Biochemist: The target is the glutamine amidotransferase YafJ: MCQLLAMNSSKPAALGFSFAGFAERGGRTDEHRDGWGIAYHSGSGCTLLTDHLAAIDSPLAAQVQQHPVKAKNIVAHIRKATQGRIAPENTHPFARELWGKTWSFAHNGDLKTWRAPANAHYQASGDTDSEQAFCHLLARLRTQFPAGEPARAALRAAIAEVAKDIAAHGTFNFILSDGELLFAHCSTHLHYVIREYPFSVAQLIDCERSIDFRQHNHLDDRIAVIATHPLTQNEDWLAFAPGELKLFAGGTLLPANDAAPQGVYIQISY

The starting nanobody, numbered sequentially along its chain, is: EVQLVESGGGVVQPGGSLRLSCVASRIINSNSAFAWYRQTPGNQRDWLATILFEDRTWYADSVKGRFTVSRDNAKNTVYLQMNSLRPEDTALYYCRDDQHQYWGQGTLVTVSS

Co-folded model of the target and the binder:
């Protein structure tokens, strides 16, 4: 089973501290040695960095930790291969275009004998079930909404339906982002924490490192961090229920029925 | 569908310089990331340098201060300027982008006295 890490933030934020703990699971504190990747969303686009080396042994992963990139949405993955070759094309996250923007996807699980139906729009480059599931999900959205991106409630409902259909065949923990929204679906293990005022000191589980978020964040910063397993002590990580799809925007968890926003946060004028 | 074509390799004496080019068949932009790798026979490909976003560059310790990655988006080209070359820099050099997950044939650099 692979592991997932993601961030959805009110403003561009770095994920370097959480990624440092996550990368330890890529060969030191866990057995996820079969590659890693990270996706940074910027504007309508997405930048992917992937490596076939274990994260603990990857000089590129060290750069990610030491020189953090700020983004509103970040998706990362460490791989423990059960299917597919150890190769860059089989390393998450995956990225594809839909509705004029880049979507990123990372999956943790095994879909067993499930195979994506052929479609005219999205073809897998590698040989993983995960990439097939992503291509299928986007094809379903494109077919259901041929006029373009629907309202958020319709989009969430459509993604939930596809997730339910695919999860009937196996373990389907995933992160999906379009650069503003972040969808997270749980089959087995997924957790999240919201970092917001008042900020605190956090300690990594996987190594002896701490950070004082009071020194790195402003009053109106709000950051959701999603991970397969909690990354820090002294933070209130909340577990997903199996089968649950959660939607994050602006660093906040949106209500399940997409009622009125959870509140108004103040943006500094630019 | 994206093709990457590396060029500029050759034979050079220790302490010399070479500039490698990588021409992409697609339009590249500020969200594109490109990396240079090298490989010696019997070994895995080693990451050397990455250029991401318009102005961010990262380097492996073995080449930091000697190699410079850059790009010209108007020409769809990524460059690797290699200075102070050493015999251990002898390798096949590859360019890779974040959207195209195949490797080209590479360009051979030989550093010999």
């Amino acid at each position: 089973m692979c592991q997932l890490l993601a961030m959805n933030s009110s403003k561009p934020a770095a994920l370097g501290f959480s990624f440092a703990g996550f990368a330890e699971r890529g060969g030191r504190t866990d057995e996820h040695r079969d590659g890693w990747g990270i996706a940074y969303h910027s504007g309508s686009g997405c930048t992917l960095l992937t490596d076939h080396l274990a994260a603990i042994d990857s000089p590129l992963a060290a750069q990610v930790q030491q020189h953090p990139v700020k983004a509103k949405n970040i998706v990362a993955h460490i791989r423990k291969a059960t299917q597919g070759r150890i190769a860059p094309e089989n390393t998450h996250p995956f990225a594809r275009e839909l509705w004029g923007k880049t979507w990123s996807f990372a999956h943790n699980g095994d879909l067993k004998t499930w195979r994506a139906p052929a479609n005219a729009h999205y073809q897998a480059s590698g040989d993983t079930d995960s990439e097939q599931a992503f291509c299928h999900l986007l094809a379903r959205l494109r077919t259901q909404f041929p006029a373009g991106e629907p309202a958020r409630a319709a989009l969430r409902a459509a993604i939930a339906e596809v997730a339910k259909d695919i999860a009937a065949h196996g373990t389907f923990n995933f992160i999906l982002s379009d650069g503003e929204l972040l969808f997270a679906h749980c089959s087995t293990h997924l957790h999240y924490v919201i970092r917001e005022y008042p900020f605190s000191v956090a300690q990594l589980i996987d190594c002896e490192r701490s950070i004082d978020f009071r020194q790195h964040n402003h009053l109106d910063d709000r950051i959701a961090v999603i991970a397969t397993h909690p990354l820090t002590q002294n933070e209130d990580w909340l577990a997903f229920a199996p089968g649950e799809l959660k939607l994050f925007a602006g660093g906040t968890l949106l209500p399940a029925n997409d009622a009125a926003p959870q509140g108004v946060y103040i943006q500094i004028s630019y | 569908e994206v093709q990457l074509v590396e060029s500029g390799g050759g034979v050079v004496q220790p302490g010399g310089s070479l500039r490698l080019s990588c021409v992409a068949s697609r339009i590249i932009n500020s969200n594109s990331a490109f990396a240079w790798y090298r490989q010696t026979p019997g070994n895995q490909r080693d990451w050397l340098a990455t250029i991401l976003f318009e102005d961010r560059t990262w380097y492996a310790d073995s080449v930091k201060g000697r190699f410079t990655v850059s790009r010209d988006n108007a020409k769809n080209t990524v460059y690797l300027q290699m200075n102070s070359l050493r015999p251990e820099d002898t390798a096949l050099y590859y360019c890779r982008d974040d959207q195209h997950q195949y490797w080209g044939q590479g360009t051979l650099v030989t550093v010999s006295s």

Structural biologist: All structures and changes in binding here are predicted, not measured.

Biochemist: What does Y59Q do in the binder's CDR2?

Structural biologist: Y59 only grazes target Q63. The substitution is predicted to be neutral, so the parent stays. Glutamine is equally peripheral.

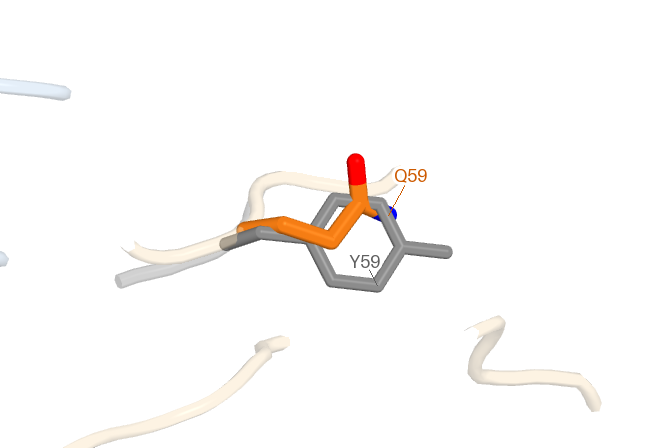
Binder Y59Q, with the old side chain gray and the new orange; target residues, blue when drawn, are too distant here. Here and below, any dashes link polar atoms that lie close in one sampled model; the discussion ignores those that don't recur across predictions.

Biochemist: And A33V+F53S?

Structural biologist: A33 in CDR1 brushes target strand residues T47, L48 and L49, while F53 in CDR2 rests against target T47 and V69. The pair is predicted to be severely damaging. No reliable pose emerges; lost aromatic packing or crowding by valine could be responsible.

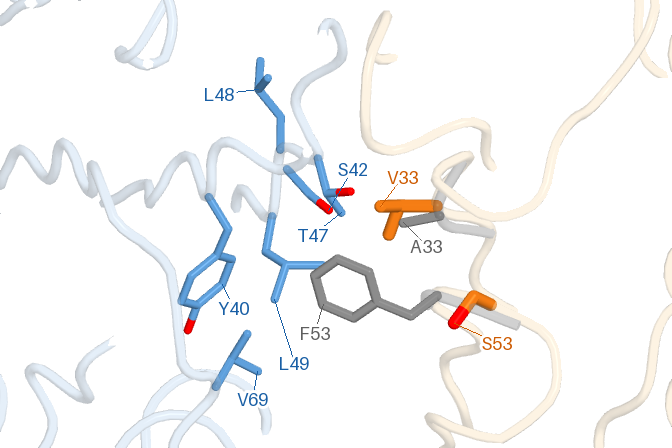
A33V+F53S overlaid on the parent's pose, near target T47, L49 and V69.

Biochemist: What about Y59D?

Structural biologist: This puts a charge where tyrosine skims target Q63. Predicted binding is essentially unchanged. Aspartate also hardly reaches Q63, which may explain the indifference.

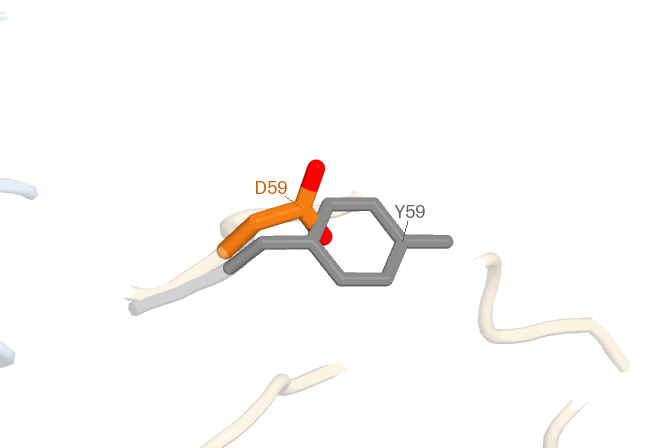
Y59D, with no target residue close enough to draw.

Biochemist: How does W58N fare?

Structural biologist: W58 in CDR2 covers target L49, L60, Q63, V64, H67 and V69. The variant is predicted to bind far worse, with no dependable pose. Small, polar asparagine probably cannot cover this largely hydrophobic patch between strand and helix.

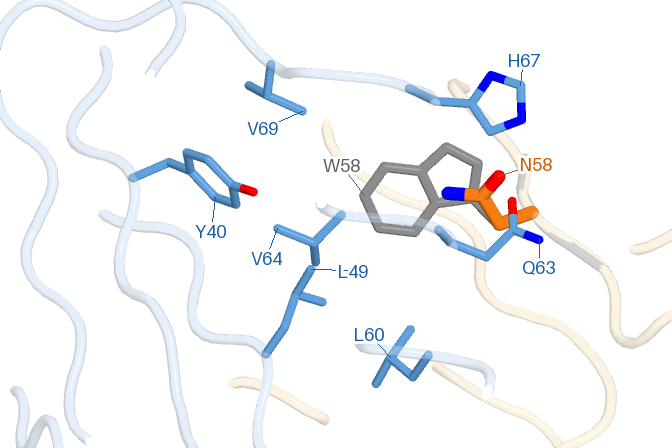
W58N overlaid on the parent's pose, near target L49, L60, Q63 and H67.

Biochemist: And the binder's T50I+R96S?

Structural biologist: Binder T50 lightly touches target L49 and L60; R96 in CDR3 hydrogen-bonds to the target's T50 and leans on its P88. The pair is computed to be unfavorable. Isoleucine only grazes L49, serine finds no lasting partner, and binder N31 loses its strand contacts. Losing arginine's reach plausibly contributes.

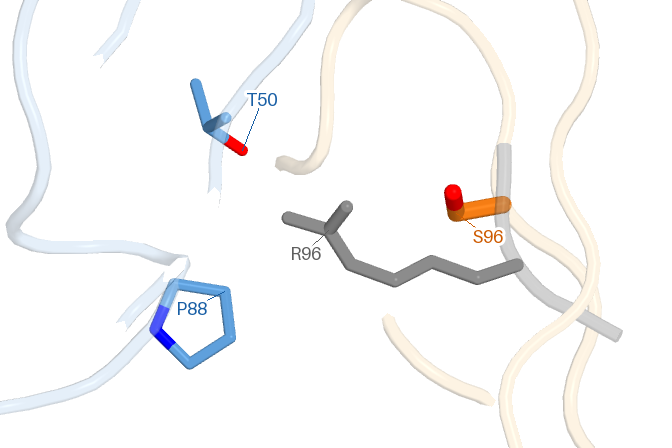
R96S beside target T50 and P88.

Biochemist: What happens with L52T+Q99I?

Structural biologist: L52 in CDR2 skims target T47, L49 and V69, and Q99 in CDR3 skims target C46. Predicted binding is much worse. Without a trustworthy pose, those faint contacts explain little.

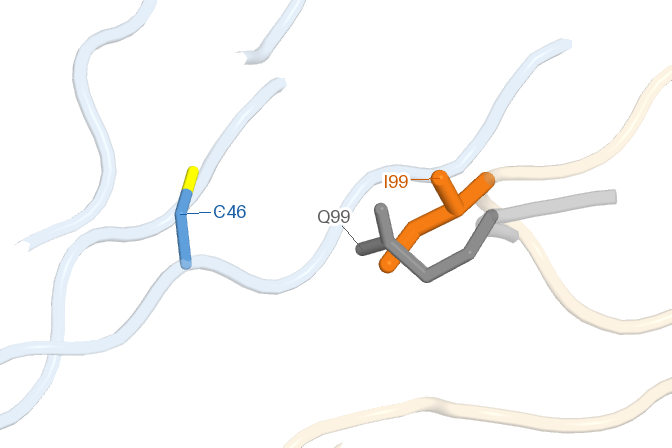
Q99I overlaid on the parent's pose, beside target C46.

Biochemist: And L52N+D98A?

Structural biologist: Besides that leucine, this replaces D98 in CDR3, which lies against target L48. It is computed to be strongly unfavorable. The binder adopts a different pose, with both new residues brushing target Q123, suggesting that the original site no longer suits it.

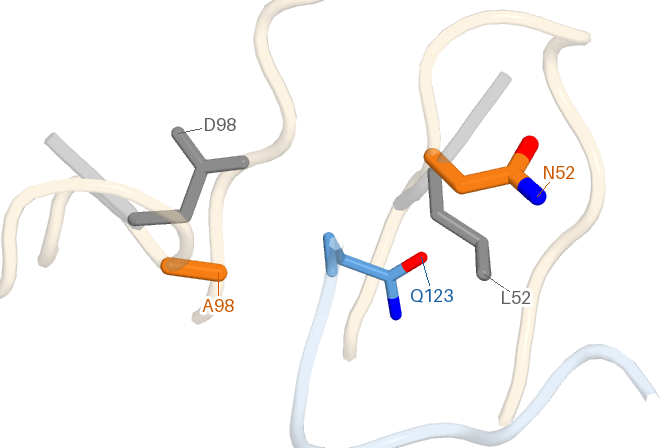
L52N+D98A near target Q123, with the parent overlaid on the new pose.

Biochemist: What does W58I do?

Structural biologist: It removes the tryptophan spanning the target's strand and helix, and is predicted to be tolerated, without displacing the parent. In a shifted pose, isoleucine meets target Q63 and H67. Some hydrogen bonds go, but binder D98 pairs backbones with target L48. A smaller side chain apparently suffices if hydrophobic.

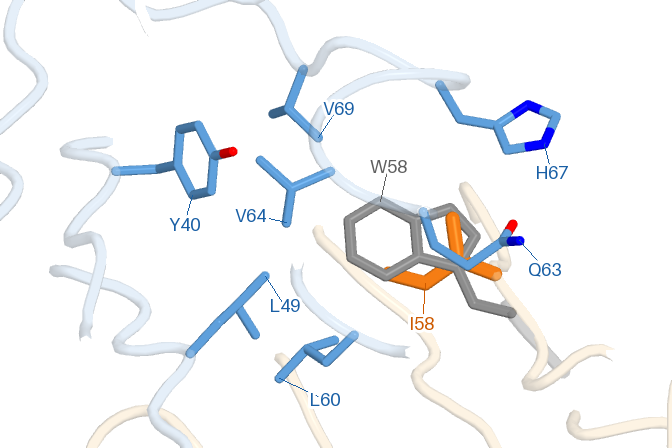
W58I among target L49, L60, Q63, V64 and H67.

Biochemist: And Y59H?

Structural biologist: Again, tyrosine scarcely reaches target Q63. Computed binding stays about level. Histidine remains just as marginal, consistent with this position contributing little.

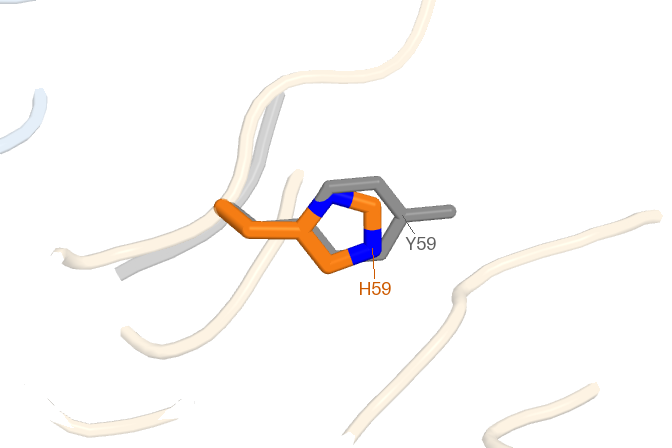
Y59H, with no target residue within drawing distance.

Biochemist: How about L52P+Y102H?

Structural biologist: L52 grazes target T47, L49 and V69; Y102 in CDR3 has no persistent contact. The variant is predicted to bind worse. Proline brushes only T47, the pose shifts, and framework W47 leaves target P59 and L60. Proline may distort CDR2, though its effect is not isolated.

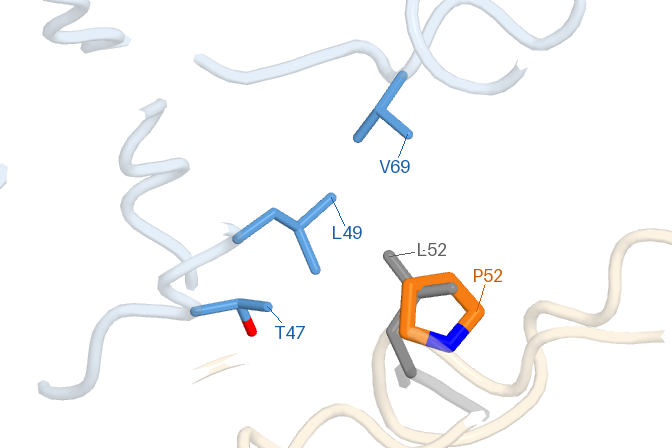
L52P near target T47, L49 and V69.

Biochemist: And W58L?

Structural biologist: This replaces the same broad ring over the target's strand and helix. It is predicted to be advantageous and becomes the parent. Leucine contacts target Q63 and H67. As the pose shifts, binder N31 trades its contacts with target G45 and T47 for a hydrogen bond to target S42, while binder F53 reaches S42 and binder A33 meets T47. Leucine's shape may allow better seating, but its own contacts match isoleucine's and do not explain the difference.

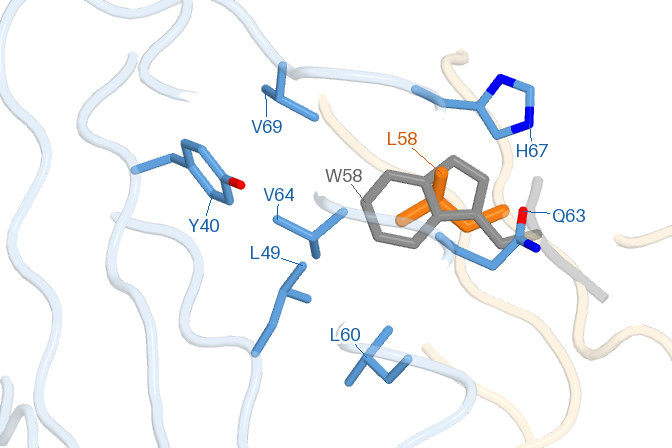
W58L among target L49, L60, Q63, V64 and H67.

Biochemist: What does Y59W+R96T do on that parent?

Structural biologist: Y59 still skims target Q63, and binder R96 hydrogen-bonds to target T50. The pair is computed to be highly unfavorable. Tryptophan stays peripheral, threonine makes no stable contact, and binder L58 loses target H67. I suspect the missing arginine, although tryptophan's bulk could also matter.

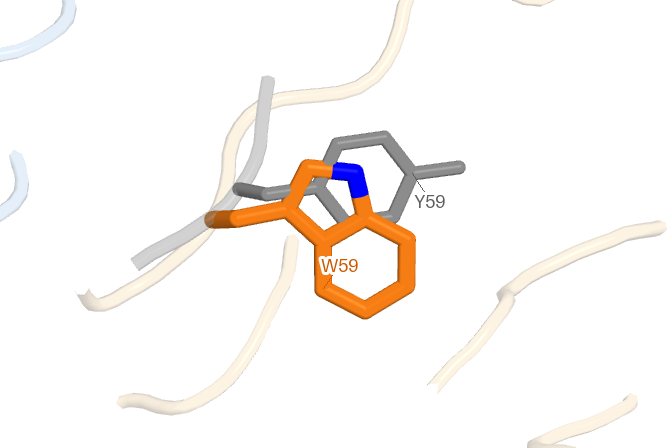
Y59W, with no target residue near enough to show.

Biochemist: And S30D+D98F?

Structural biologist: S30 in CDR1 has no steady partner; D98 pairs backbones with target L48. The variant is predicted to bind better, and both substitutions carry forward. D30 stays unengaged, while phenylalanine lies against target L48, L49 and L60. Binder N31 now bonds to the backbone of target S42. Burying those leucines under an aromatic ring is a plausible benefit, though S30D may contribute.

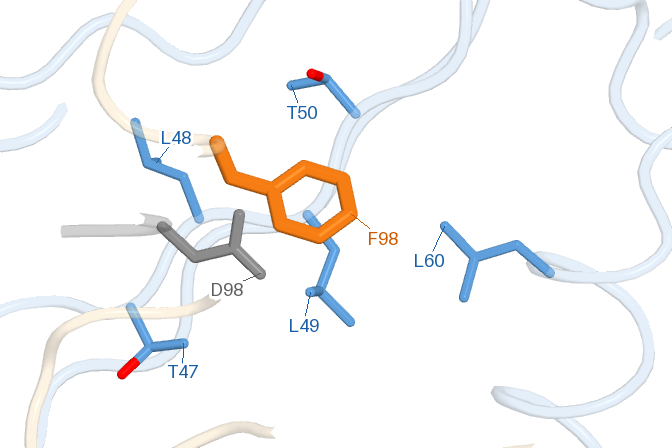
D98F beside target L48, L49 and L60.

Biochemist: What about L52A?

Structural biologist: In this parent, L52 sits against target T47 and V69. The substitution is predicted to be very damaging, leaving no credible pose. Since it comes alone, it points to leucine's bulk supporting the interface or CDR2 itself.

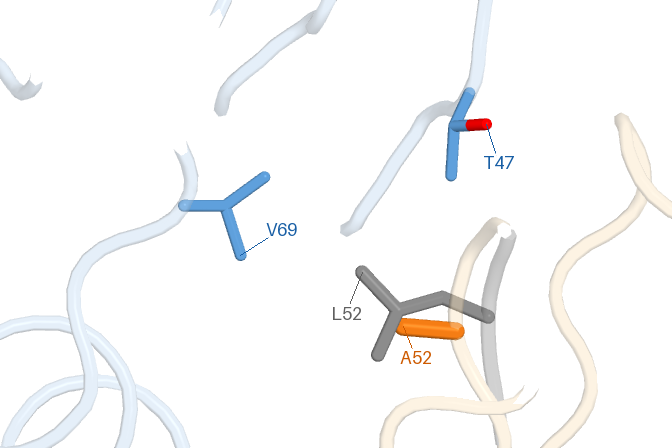
L52A overlaid on the parent's pose, near target T47 and V69.

Biochemist: And R56I+Q101N?

Structural biologist: R56 in CDR2 hydrogen-bonds to the target's P68 backbone and touches its V69; Q101 in CDR3 meets target E89. The pair is computed to be favorable and becomes the parent. Isoleucine keeps V69 without the hydrogen bond, and asparagine rests on target P88. A compact hydrophobic neighbor may suit valine, but neither substitution can be credited alone.

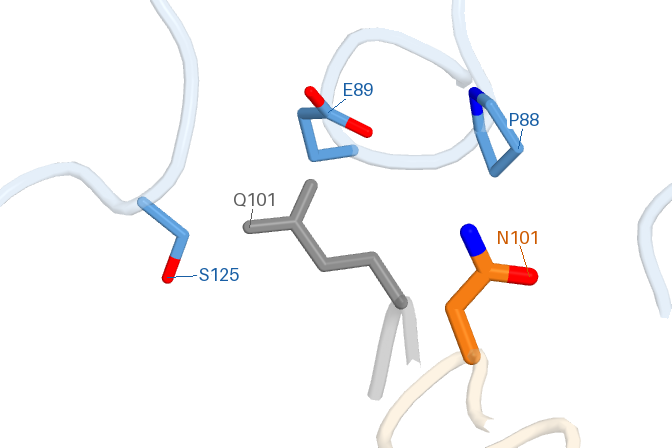
Q101N near target P88, E89 and S125.

Biochemist: How does F53P+F98G fare?

Structural biologist: Binder F53 now covers target Y40, S42, T47 and V69, and binder F98 covers target L48, L49 and L60. The variant is predicted to bind far worse. The pose shifts, proline only brushes T47, glycine offers just a backbone hydrogen bond to L48, and binder N31 loses target S42, G45 and C46. Removing both rings probably sacrifices much of the hydrophobic packing, though their shares cannot be separated.

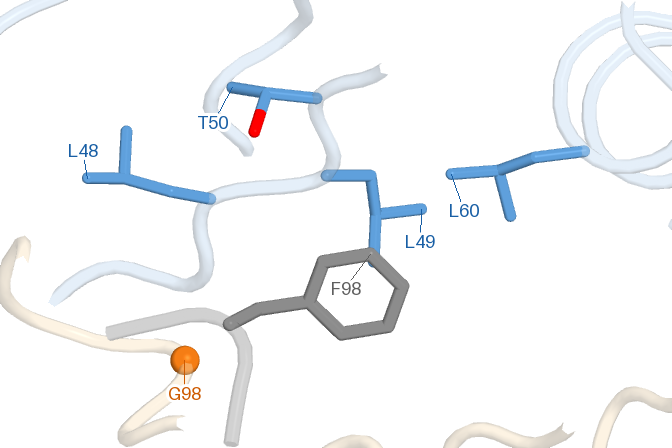
F98G beside target L48, L49, T50 and L60.

Biochemist: What does I56Y do?

Structural biologist: I56 rests on target V69. Tyrosine is predicted to be tolerated, with no clear gain, so isoleucine stays. The new ring keeps V69 and adds a hydrogen bond to the target's K70 backbone, perhaps merely replacing a bond to water.

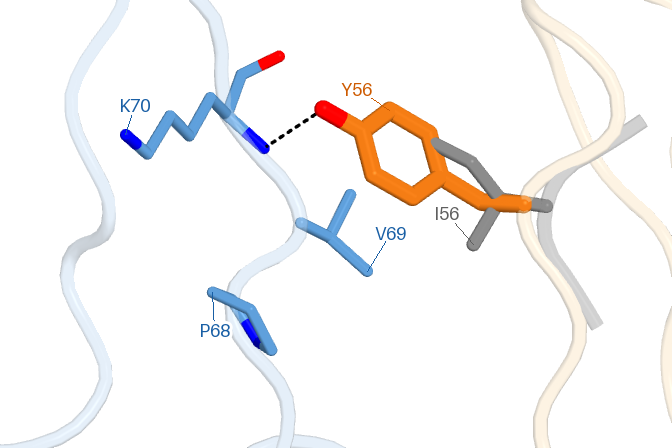
I56Y near target P68, V69 and K70.

Biochemist: Which design is best overall?

Structural biologist: The one carrying S30D+R56I+W58L+D98F+Q101N has a confidently modelled interface and is predicted to bind far better than the start. Its sequence is: EVQLVESGGGVVQPGGSLRLSCVASRIINDNSAFAWYRQTPGNQRDWLATILFEDITLYADSVKGRFTVSRDNAKNTVYLQMNSLRPEDTALYYCRDFQHNYWGQGTLVTVSS

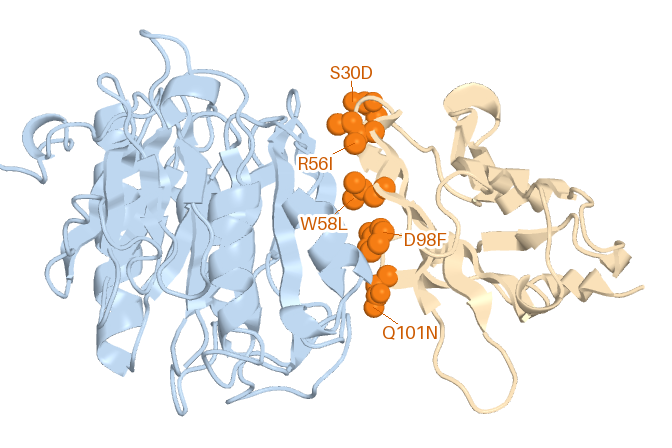
The whole final complex, with the target pale blue, the binder pale orange and the side chains that differ from the start as orange spheres.

Biochemist: So what does this target want from a binder?

Structural biologist: The predictions favor hydrophobic cover over the target's strand around T47 to L49, its neighboring helix and its V69. On the binder, that means leucine at 52 and phenylalanine at 53 and 98, with framework W47 against the helix. At 58, facing target Q63 and H67, leucine is preferred to tryptophan or isoleucine. Position 56 accepts isoleucine or tyrosine against target V69.

Around that core, they favor keeping binder R96, which hydrogen-bonds to target T50. In the final model, binder N31 bonds to target S42 and T47, and binder D61 and K64 to target Q63, though no variant tests these three. Binder N101 touches target P88, but its benefit is not isolated, and binder position 59 takes glutamine, aspartate or histidine with little effect.

The predictions argue most directly against shrinking binder position 52 to alanine or putting a small polar residue at 58. Paired substitutions also warn against proline or polar residues at 52, losing the rings at 53 and 98, and shortening the arginine at 96.